# Building a minibinder around a peptidase's tryptophan

A tryptophan sits in a surface loop of an S8 family serine peptidase from *Mycoplasmopsis felis*, followed by a leucine and a phenylalanine. This greasy patch is the target for a helical minibinder of 68 residues. Every structure here is computed, and so is every verdict on whether a change helps, harms or preserves binding.

Target sequence, possibly a single domain: MGVSKIEIMISSNFENKIEKLKNYLFNLYKEQIPIFYGEKTKILSIAKLEKINNDDLLNKIIAFLKNEKIAINEIYDFKSKKTYDNLVLDINKEIFKNQIHQNTSNWTNYFDQNFSFINNNFQFESIGLSKDILLNHWRKYNNEEVFVGILESGGVINTSYEAFKWGINNKKEINYRNHWLFQESFSDHADKVAEIIIGDKFGINKTANLISVQLLLWNGLSGEMEYLLNKTSIINHSWGLKKEHIYKNYNWISEYFDFFIKNNPELINIVASGNYYDDS

Starting binder: MSEMEKRVKEVKEKYGYEDIPDDVIRDMVKVYENFKPDASLEDFLKKGVKRAREEPEEVIEYIKQNPL

Backbone model:
């Protein structure tokens, strides 16, 4: 029996209704159903219990929402953990794990070699940032509180990585959050992505704070994004889908991103394009 | 009592985890069943319980925000 859940997109002001919903469902089923509503994501996440009929539960939730005059934007019923895992966990475990571990050695060598050929000035000048522009920017904004989020399927940053030393010594928040059971999911790829943002030598904004979050798509994105959106409006996504999933038209992940942007108009959501093993 | 509630009670009694909230034990059992690590359930629980005792508020908040 795989884990399954219901997620409901609700743009309305639902946070004042969450306790009323919990009480309603407890009175019906005499069970404490795990339920969470993310204020930033606007997603109501509901665990399924084995003794409760899933269609009945969903119908009761819809009836509650209708009686409270709350419009539903979308419903996602993750019924098959195995099918869901085949679409999504390949990204979290198989594709990035193998690529990151081999390419972590190759990424480190490739990154160091290519950075030694391209000094910091040349790399920034290729996108229109001169040394004088960067120095003036850093002087002007050095004390501003900027938070950047990184969401990665391969794991999180290692805060002991040498490139983060300046930020740590200058009391910047450089931290991570992975699944509470998978504490040792560090990723050299996440380190290198963070280094380009806040690194001592190669960072475009070394004065920024950074939060690295592990993506576990079995949660439907909602938990990871709720955590990040409560910390920052700038989120870098360095993960992708297998090619066979990208060639499908629209998928639920794209609908989640559209919904996140709709409900967080300040969000700067930077998405990697076309990262996958089998056809790159 | 559901099958999961029964299992959570049995796990807490068998391994002496009465100090650990039911929600934490349930989450670990659900993750174990879906992830199927090469460890025994006992060894998996021991690692998770250590974290739950060291950082109980963070673990409970994570589970609350990520219902399973």

The binder initially surrounds the target's Trp180 with its second, third and fourth helices. Each step modifies the reference, meaning the best design so far. Changed residues always belong to the binder, and the partners they touch belong to the target.

## N66S

Asn66, in the binder's tail, grazes Arg177, Asn219, Gly223 and Glu224. What happens if it becomes serine?

Predicted affinity falls, and the complex cannot be placed reliably. Such light contacts do not explain the loss, though asparagine may help shape the tail.

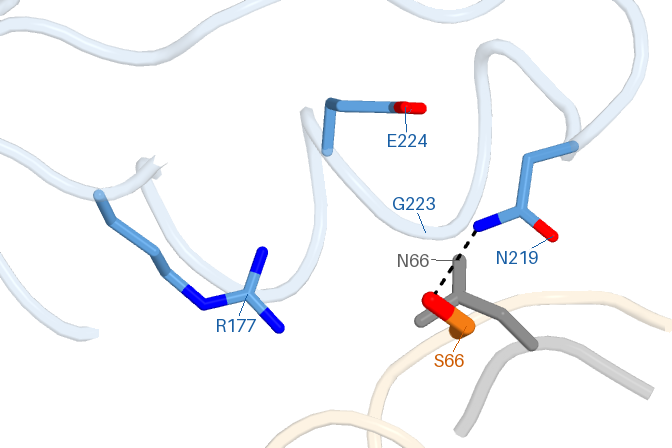
N66S near the target's Arg177, Asn219 and Glu224, with the old side chain gray, the new one orange and target residues blue. These views use one predicted model apiece and draw its polar contacts as dashes; the text counts only contacts that most of the models share.

## P67Q

Pro67 rests against Pro34, Phe36 and Ser45, and its backbone hydrogen-bonds to Lys5. How does glutamine compare?

Computed binding goes down sharply, with no dependable binding mode. Proline's ring probably both fits this surface and holds the backbone in position.

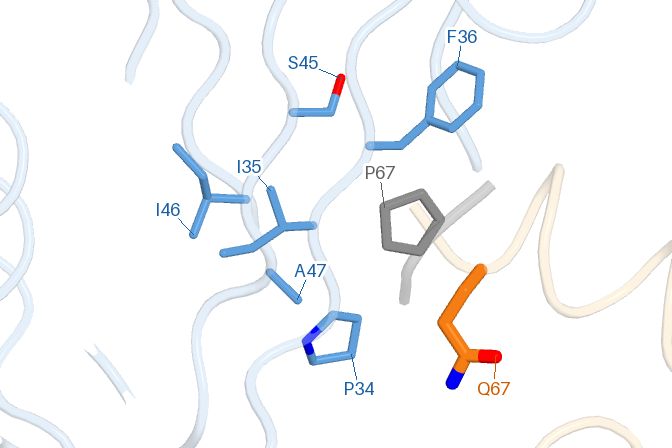
P67Q beside the target's Pro34, Phe36 and Ser45.

## P67G

What does glycine do in place of the same proline, against Pro34, Phe36 and Ser45?

Predicted affinity is again far lower and the placement uncertain. A longer side chain and none at all both fare badly, suggesting that the rigid ring itself matters.

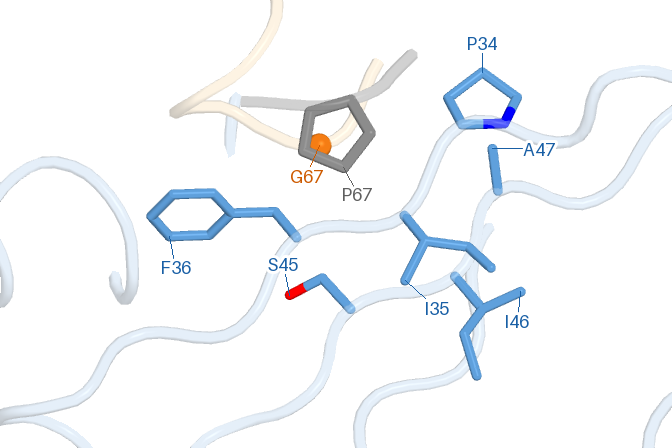
P67G beside the target's Pro34, Phe36 and Ser45.

## S2T and F35A

Ser2 touches Lys51, while Phe35 lies against Phe182 and Trp218. What follows from threonine and alanine here?

Computed binding goes up, and this becomes the reference. Thr2 adds packing and a hydrogen bond with Glu50, while Ala35 only brushes the aromatic pair. The binder's Asn34 now reaches Trp218 and its Phe44 reaches Phe182. Removing a bulky ring may let them settle closer, but neither change is tested alone.

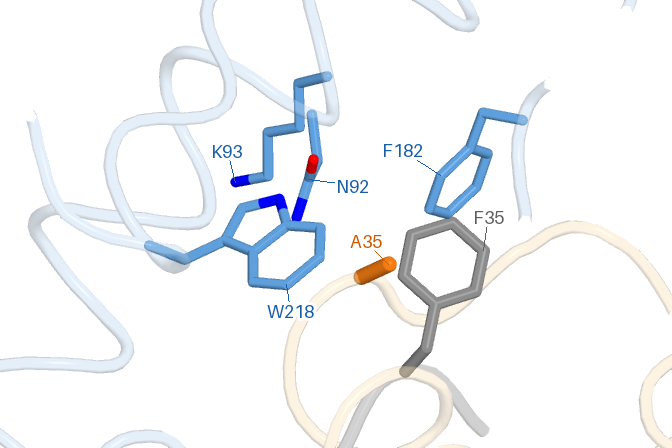
F35A near the target's Phe182 and Trp218.

## K30Q, A35G and F44Q

Lys30 skims Met1 and Lys48, Ala35 skims Phe182 and Trp218, and Phe44 packs against Leu181 and Phe182. How do two glutamines and a glycine fare?

The variant is expected to be a much weaker binder. Gln44 hardly reaches Leu181, Gly35 grazes Trp218, and Gln30 brushes Lys81. Lost hydrophobic cover and a helix loosened by glycine are both plausible causes.

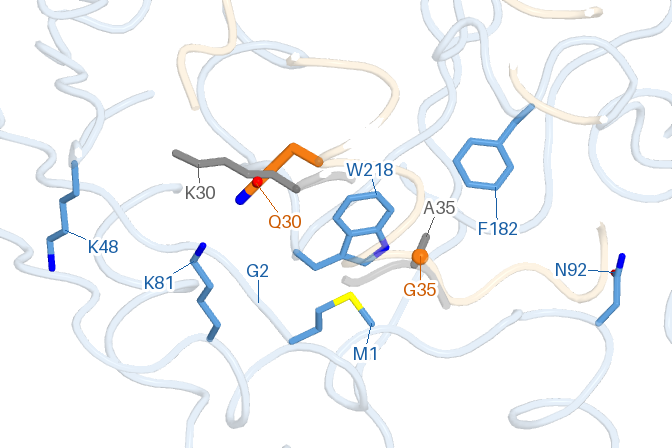
A35G and K30Q with the target's Met1, Lys48, Lys81, Phe182 and Trp218.

## I63L and K64L

Ile63 leans on Trp180, and Lys64 lightly touches Ile35 and Phe36. What if both become leucine?

The pair is computed to be strongly unfavorable, and no trustworthy complex emerges. Altered branching beside Trp180 or an exposed greasy side chain could be responsible.

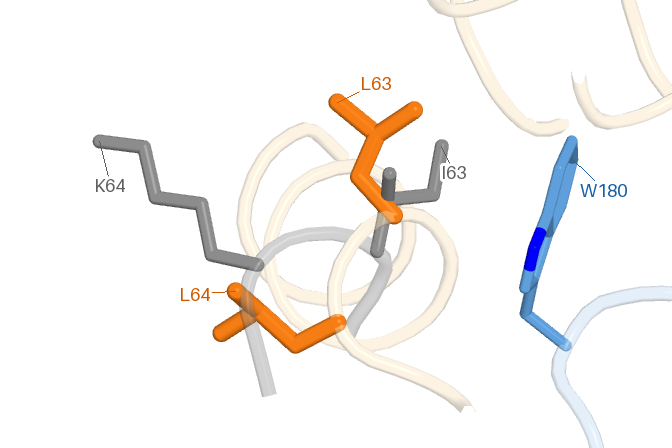
K64L and I63L laid onto the reference's pose, with the target's Trp180.

## E3A, K30R, V31P and K36A

Glu3's backbone bonds to Glu50, Lys30 grazes Met1 and Lys48, and Val31 packs against Leu181, Phe182 and Trp218. Lys36 has no steady partner. What do these changes do together?

Predicted affinity falls steeply, leaving the binder's position unresolved. Pro31 is the leading suspect, since proline interrupts a helix's hydrogen bonding, here right at the hydrophobic patch.

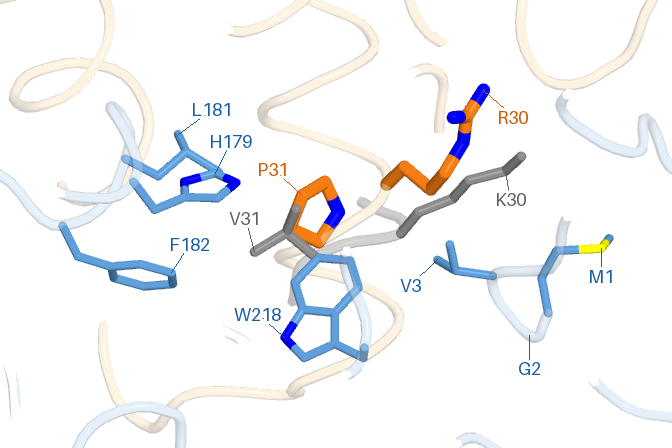
V31P and K30R near the target's Met1, Leu181, Phe182 and Trp218.

## E5D, I63T and K64V

Glu5 forms a salt bridge with Lys51 but sits near the like-charged Glu31. Ile63 contacts Trp180, and Lys64 skims Ile35 and Phe36. How do aspartate, threonine and valine compare?

Computed binding goes down heavily, without a reliable pose. Each replacement favors helices less than the original, so the fold may suffer.

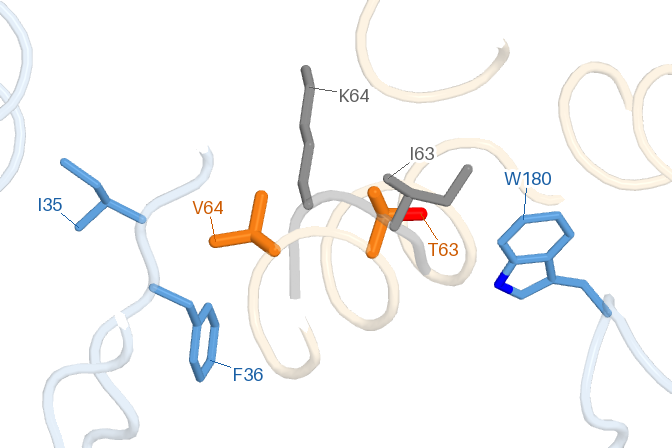
I63T and K64V near the target's Ile35, Phe36 and Trp180.

## P37S, I63V and N66E

Pro37 has no regular partner, Ile63 touches Trp180, and Asn66 now hydrogen-bonds to Asn219. What comes of replacing all of them?

Predicted affinity is much lower, and the docking is uncertain. Valine offers less packing surface and glutamate brings a charge to the tail, but their effects cannot be separated from the proline's loss.

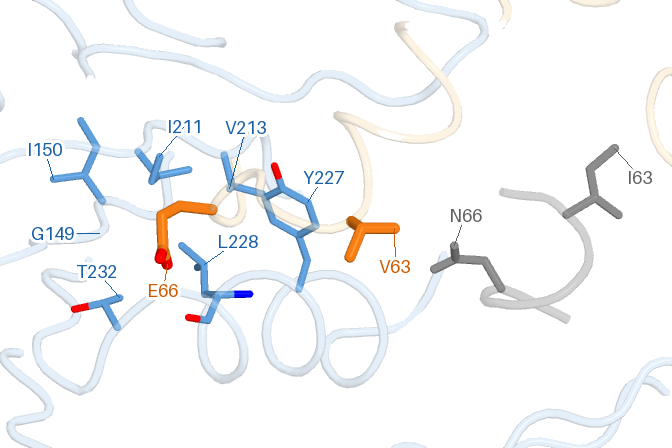
I63V and N66E laid onto the reference's pose, with target residues including Ile150, Val213 and Tyr227.

## N34I

Asn34 lies against Gly2, Val3 and Trp218, hydrogen-bonding to Val3's backbone. What does trading its amide for isoleucine do?

Predicted affinity rises, and the change joins the reference. Ile34 keeps the same neighbors without the hydrogen bond. A nonpolar side chain probably suits valine and tryptophan better, and it costs less to remove from water.

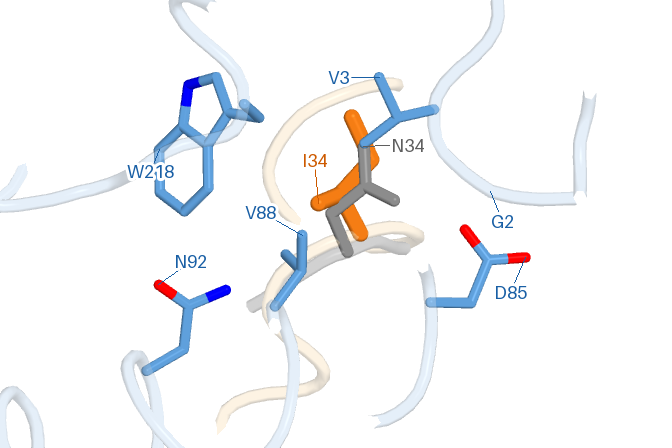
N34I among the target's Gly2, Val3 and Trp218.

## D23L, D27E, V49A and R51Y

Asp27 hydrogen-bonds to Trp180, while Arg51 packs against Trp180 and Gln183 and bonds to the latter. Asp23 and Val49 have no steady partners. How does this combination fare?

It is expected to be a stronger binder and becomes the reference. Glu27 and Tyr51 both pack against Trp180, Tyr51 also meets Gln183, and Leu23 grazes Pro34. Ala49 stays clear of the target, and the binder's Ile63 leaves Trp180. Better enclosure of the tryptophan may explain the shared gain.

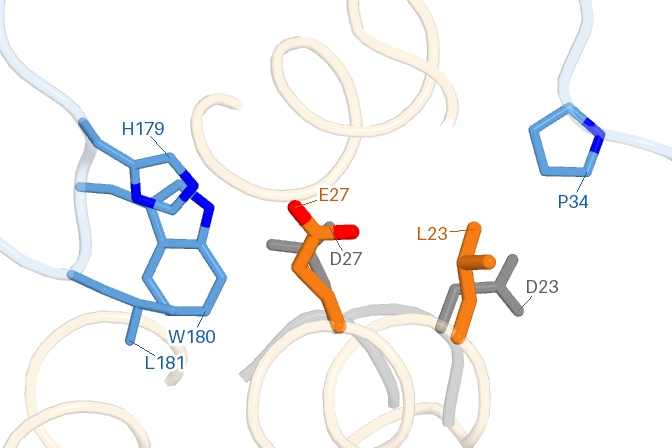
D27E and D23L near the target's Pro34, His179 and Trp180.

## I34R, F44N, K47R and L68Q

Ile34 contacts Gly2, Val3 and Trp218, Phe44 contacts Leu181, Lys47 skims Gln99, and Leu68 contacts Trp218. What happens with polar or charged replacements?

Computed binding goes down drastically, and no convincing pose remains. The likely cost is putting water-loving groups against greasy surfaces in several places at once.

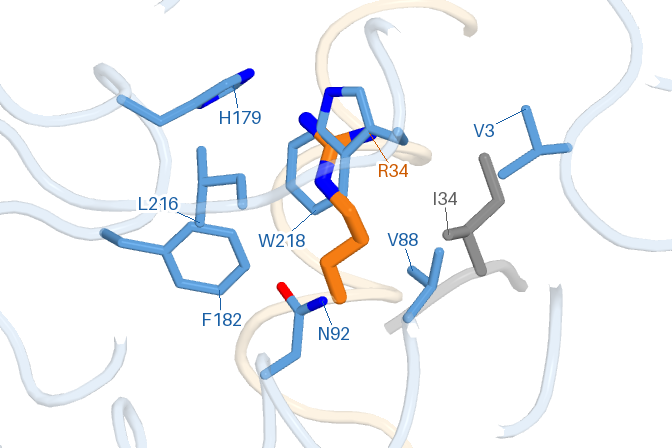
I34R laid onto the reference's pose, near the target's Val3, Phe182 and Trp218.

## L23W and N66R

Leu23 brushes Pro34, and Asn66 both touches and hydrogen-bonds to Asn219. How do larger side chains fare?

Predicted affinity is far lower. Trp23 finds no steady partner, while Arg66 meets Gly223 and forms a salt bridge with Glu224. The binder's Val24 and Glu27 lose Trp180, although its Ile63 regains it. The new bridge apparently cannot offset this rearrangement.

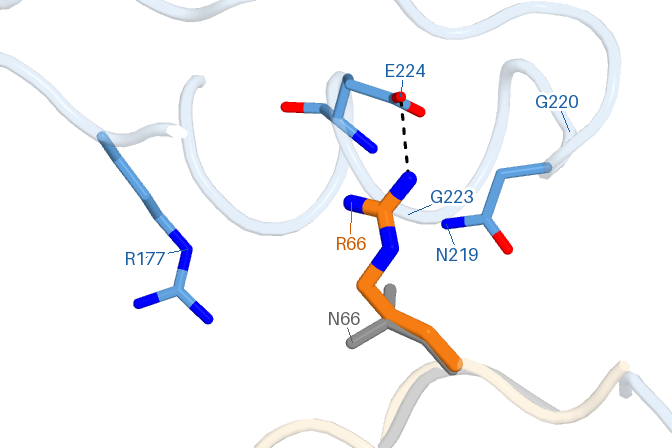
N66R near the target's Asn219, Gly223 and Glu224.

## D38G, E55N and K64N

Asp38 and Glu55 sit in loops without steady partners, and Lys64 grazes Ile35 and Phe36. What does removing their charges do?

The set is computed to be favorable and is carried forward. Gly38 and Asn55 remain off the interface, and Asn64 lightly touches Pro34, Ile35 and Phe36. The binder's Leu23 now packs against Pro34 and its Arg26 against Leu49. The benefit may be indirect, since glycine and asparagine suit turns.

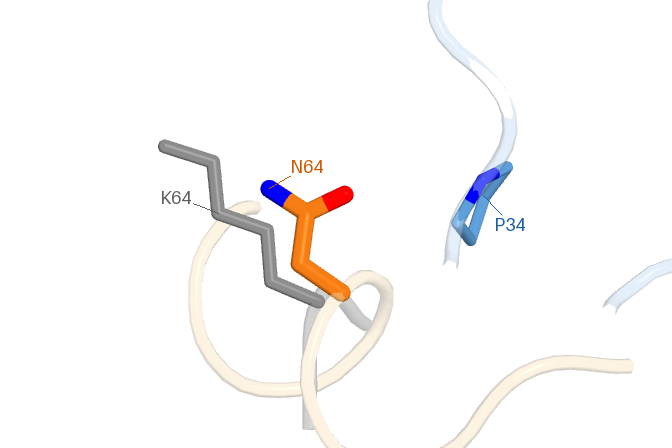
K64N near the target's Pro34.

## V29I and A39M

Neither Val29 nor Ala39 regularly touches the target. What does enlarging them do?

Predicted affinity stays about the same, so the reference stands. Ile29 and Met39 find no steady partners either, which probably explains the indifference.

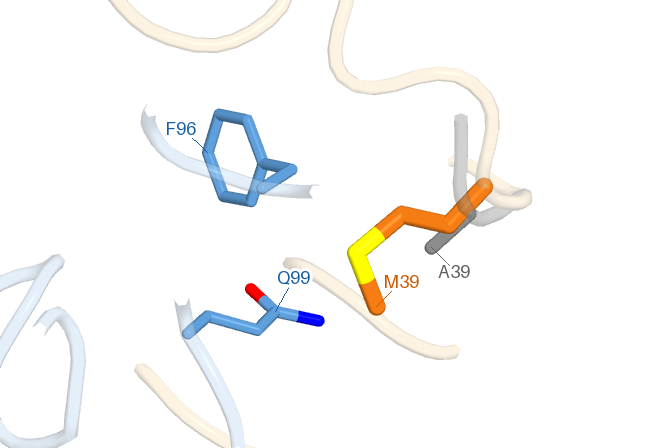
A39M with the target's Phe96 and Gln99.

## L68F

Leu68, at the binder's end, rests on Trp218. How does an aromatic ring compare?

Computed binding goes down. Phe68 still meets Trp218, but the binder's Leu23 loses Pro34, and its first residues exchange some packing for hydrogen bonds to Glu50. The larger ring may shift the whole binder.

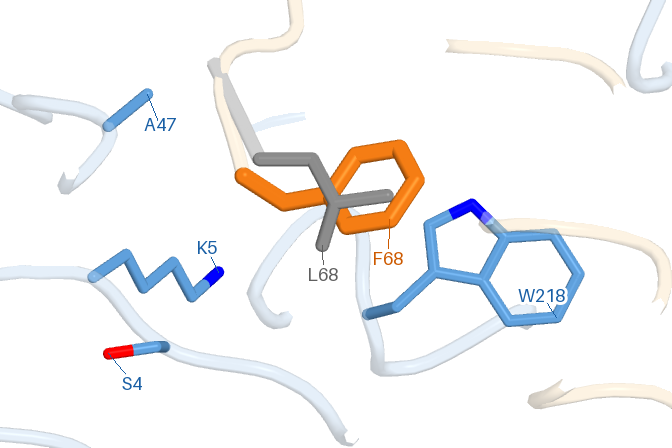
L68F beside the target's Trp218 and Lys5.

## T2V, R26Y, E27Q and V59I

Thr2 touches Glu50 and Lys51. Arg26 bonds to Lys48's backbone, packs against Leu49 and forms a salt bridge with Glu50. Glu27 hydrogen-bonds to His179 and, like Val59, contacts Trp180. What is the effect of changing them together?

Predicted affinity falls sharply. Val2 and Ile59 keep their neighbors, but Tyr26 only skims Lys48 and Leu49, and Gln27 bonds to Trp180 instead of His179. The binder's Lys30 also loses its bridge to Glu50, so a dismantled polar network is a likely cause.

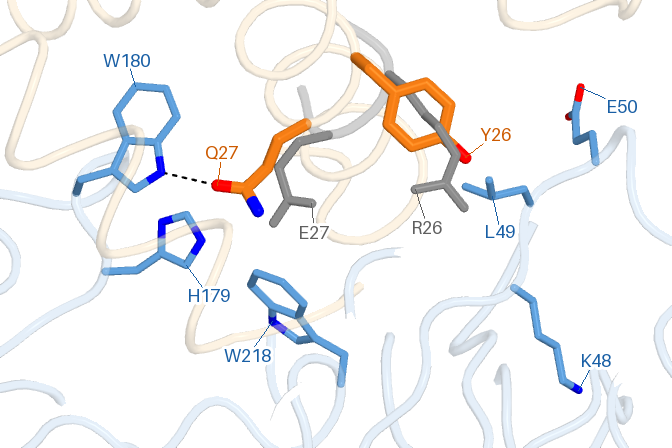
E27Q and R26Y near the target's Lys48, Glu50, His179 and Trp180.

## What this target wants

The best design carries S2T, D23L, D27E, N34I, F35A, D38G, V49A, R51Y, E55N and K64N. Its modelled interface is confident, and its predicted affinity is far higher than the starting binder's.

Final binder: MTEMEKRVKEVKEKYGYEDIPDLVIREMVKVYEIAKPGASLEDFLKKGAKYARENPEEVIEYINQNPL

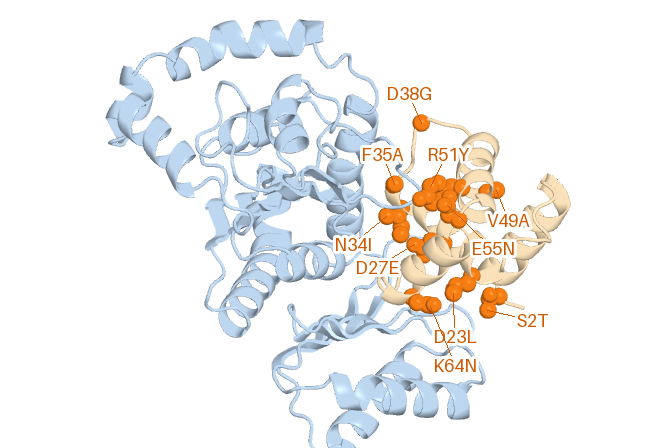
The final complex, with the target pale blue, the binder pale orange and side chains differing from the start as orange spheres.

The predictions favor enclosing the target's Trp180 with the binder's Val24, Glu27, Met28, Tyr51, Val59 and Tyr62. They also favor hydrophobic side chains at binder positions 31, 34 and 44, covering the target's Val3, Leu181, Phe182 and Trp218, with a small alanine alongside at 35. At the edge, the binder's Arg26 and Lys30 supply positive charge for the target's Glu50, and its Glu5 pairs with the target's Lys51.

Single changes give the clearest guidance: the predictions prefer isoleucine to asparagine at binder position 34, and keep Asn66, Pro67 and Leu68 in its tail. Less certainly, combined changes argue against polar replacements on the hydrophobic face, proline or glycine within the second helix, and replacing the binder's Ile63.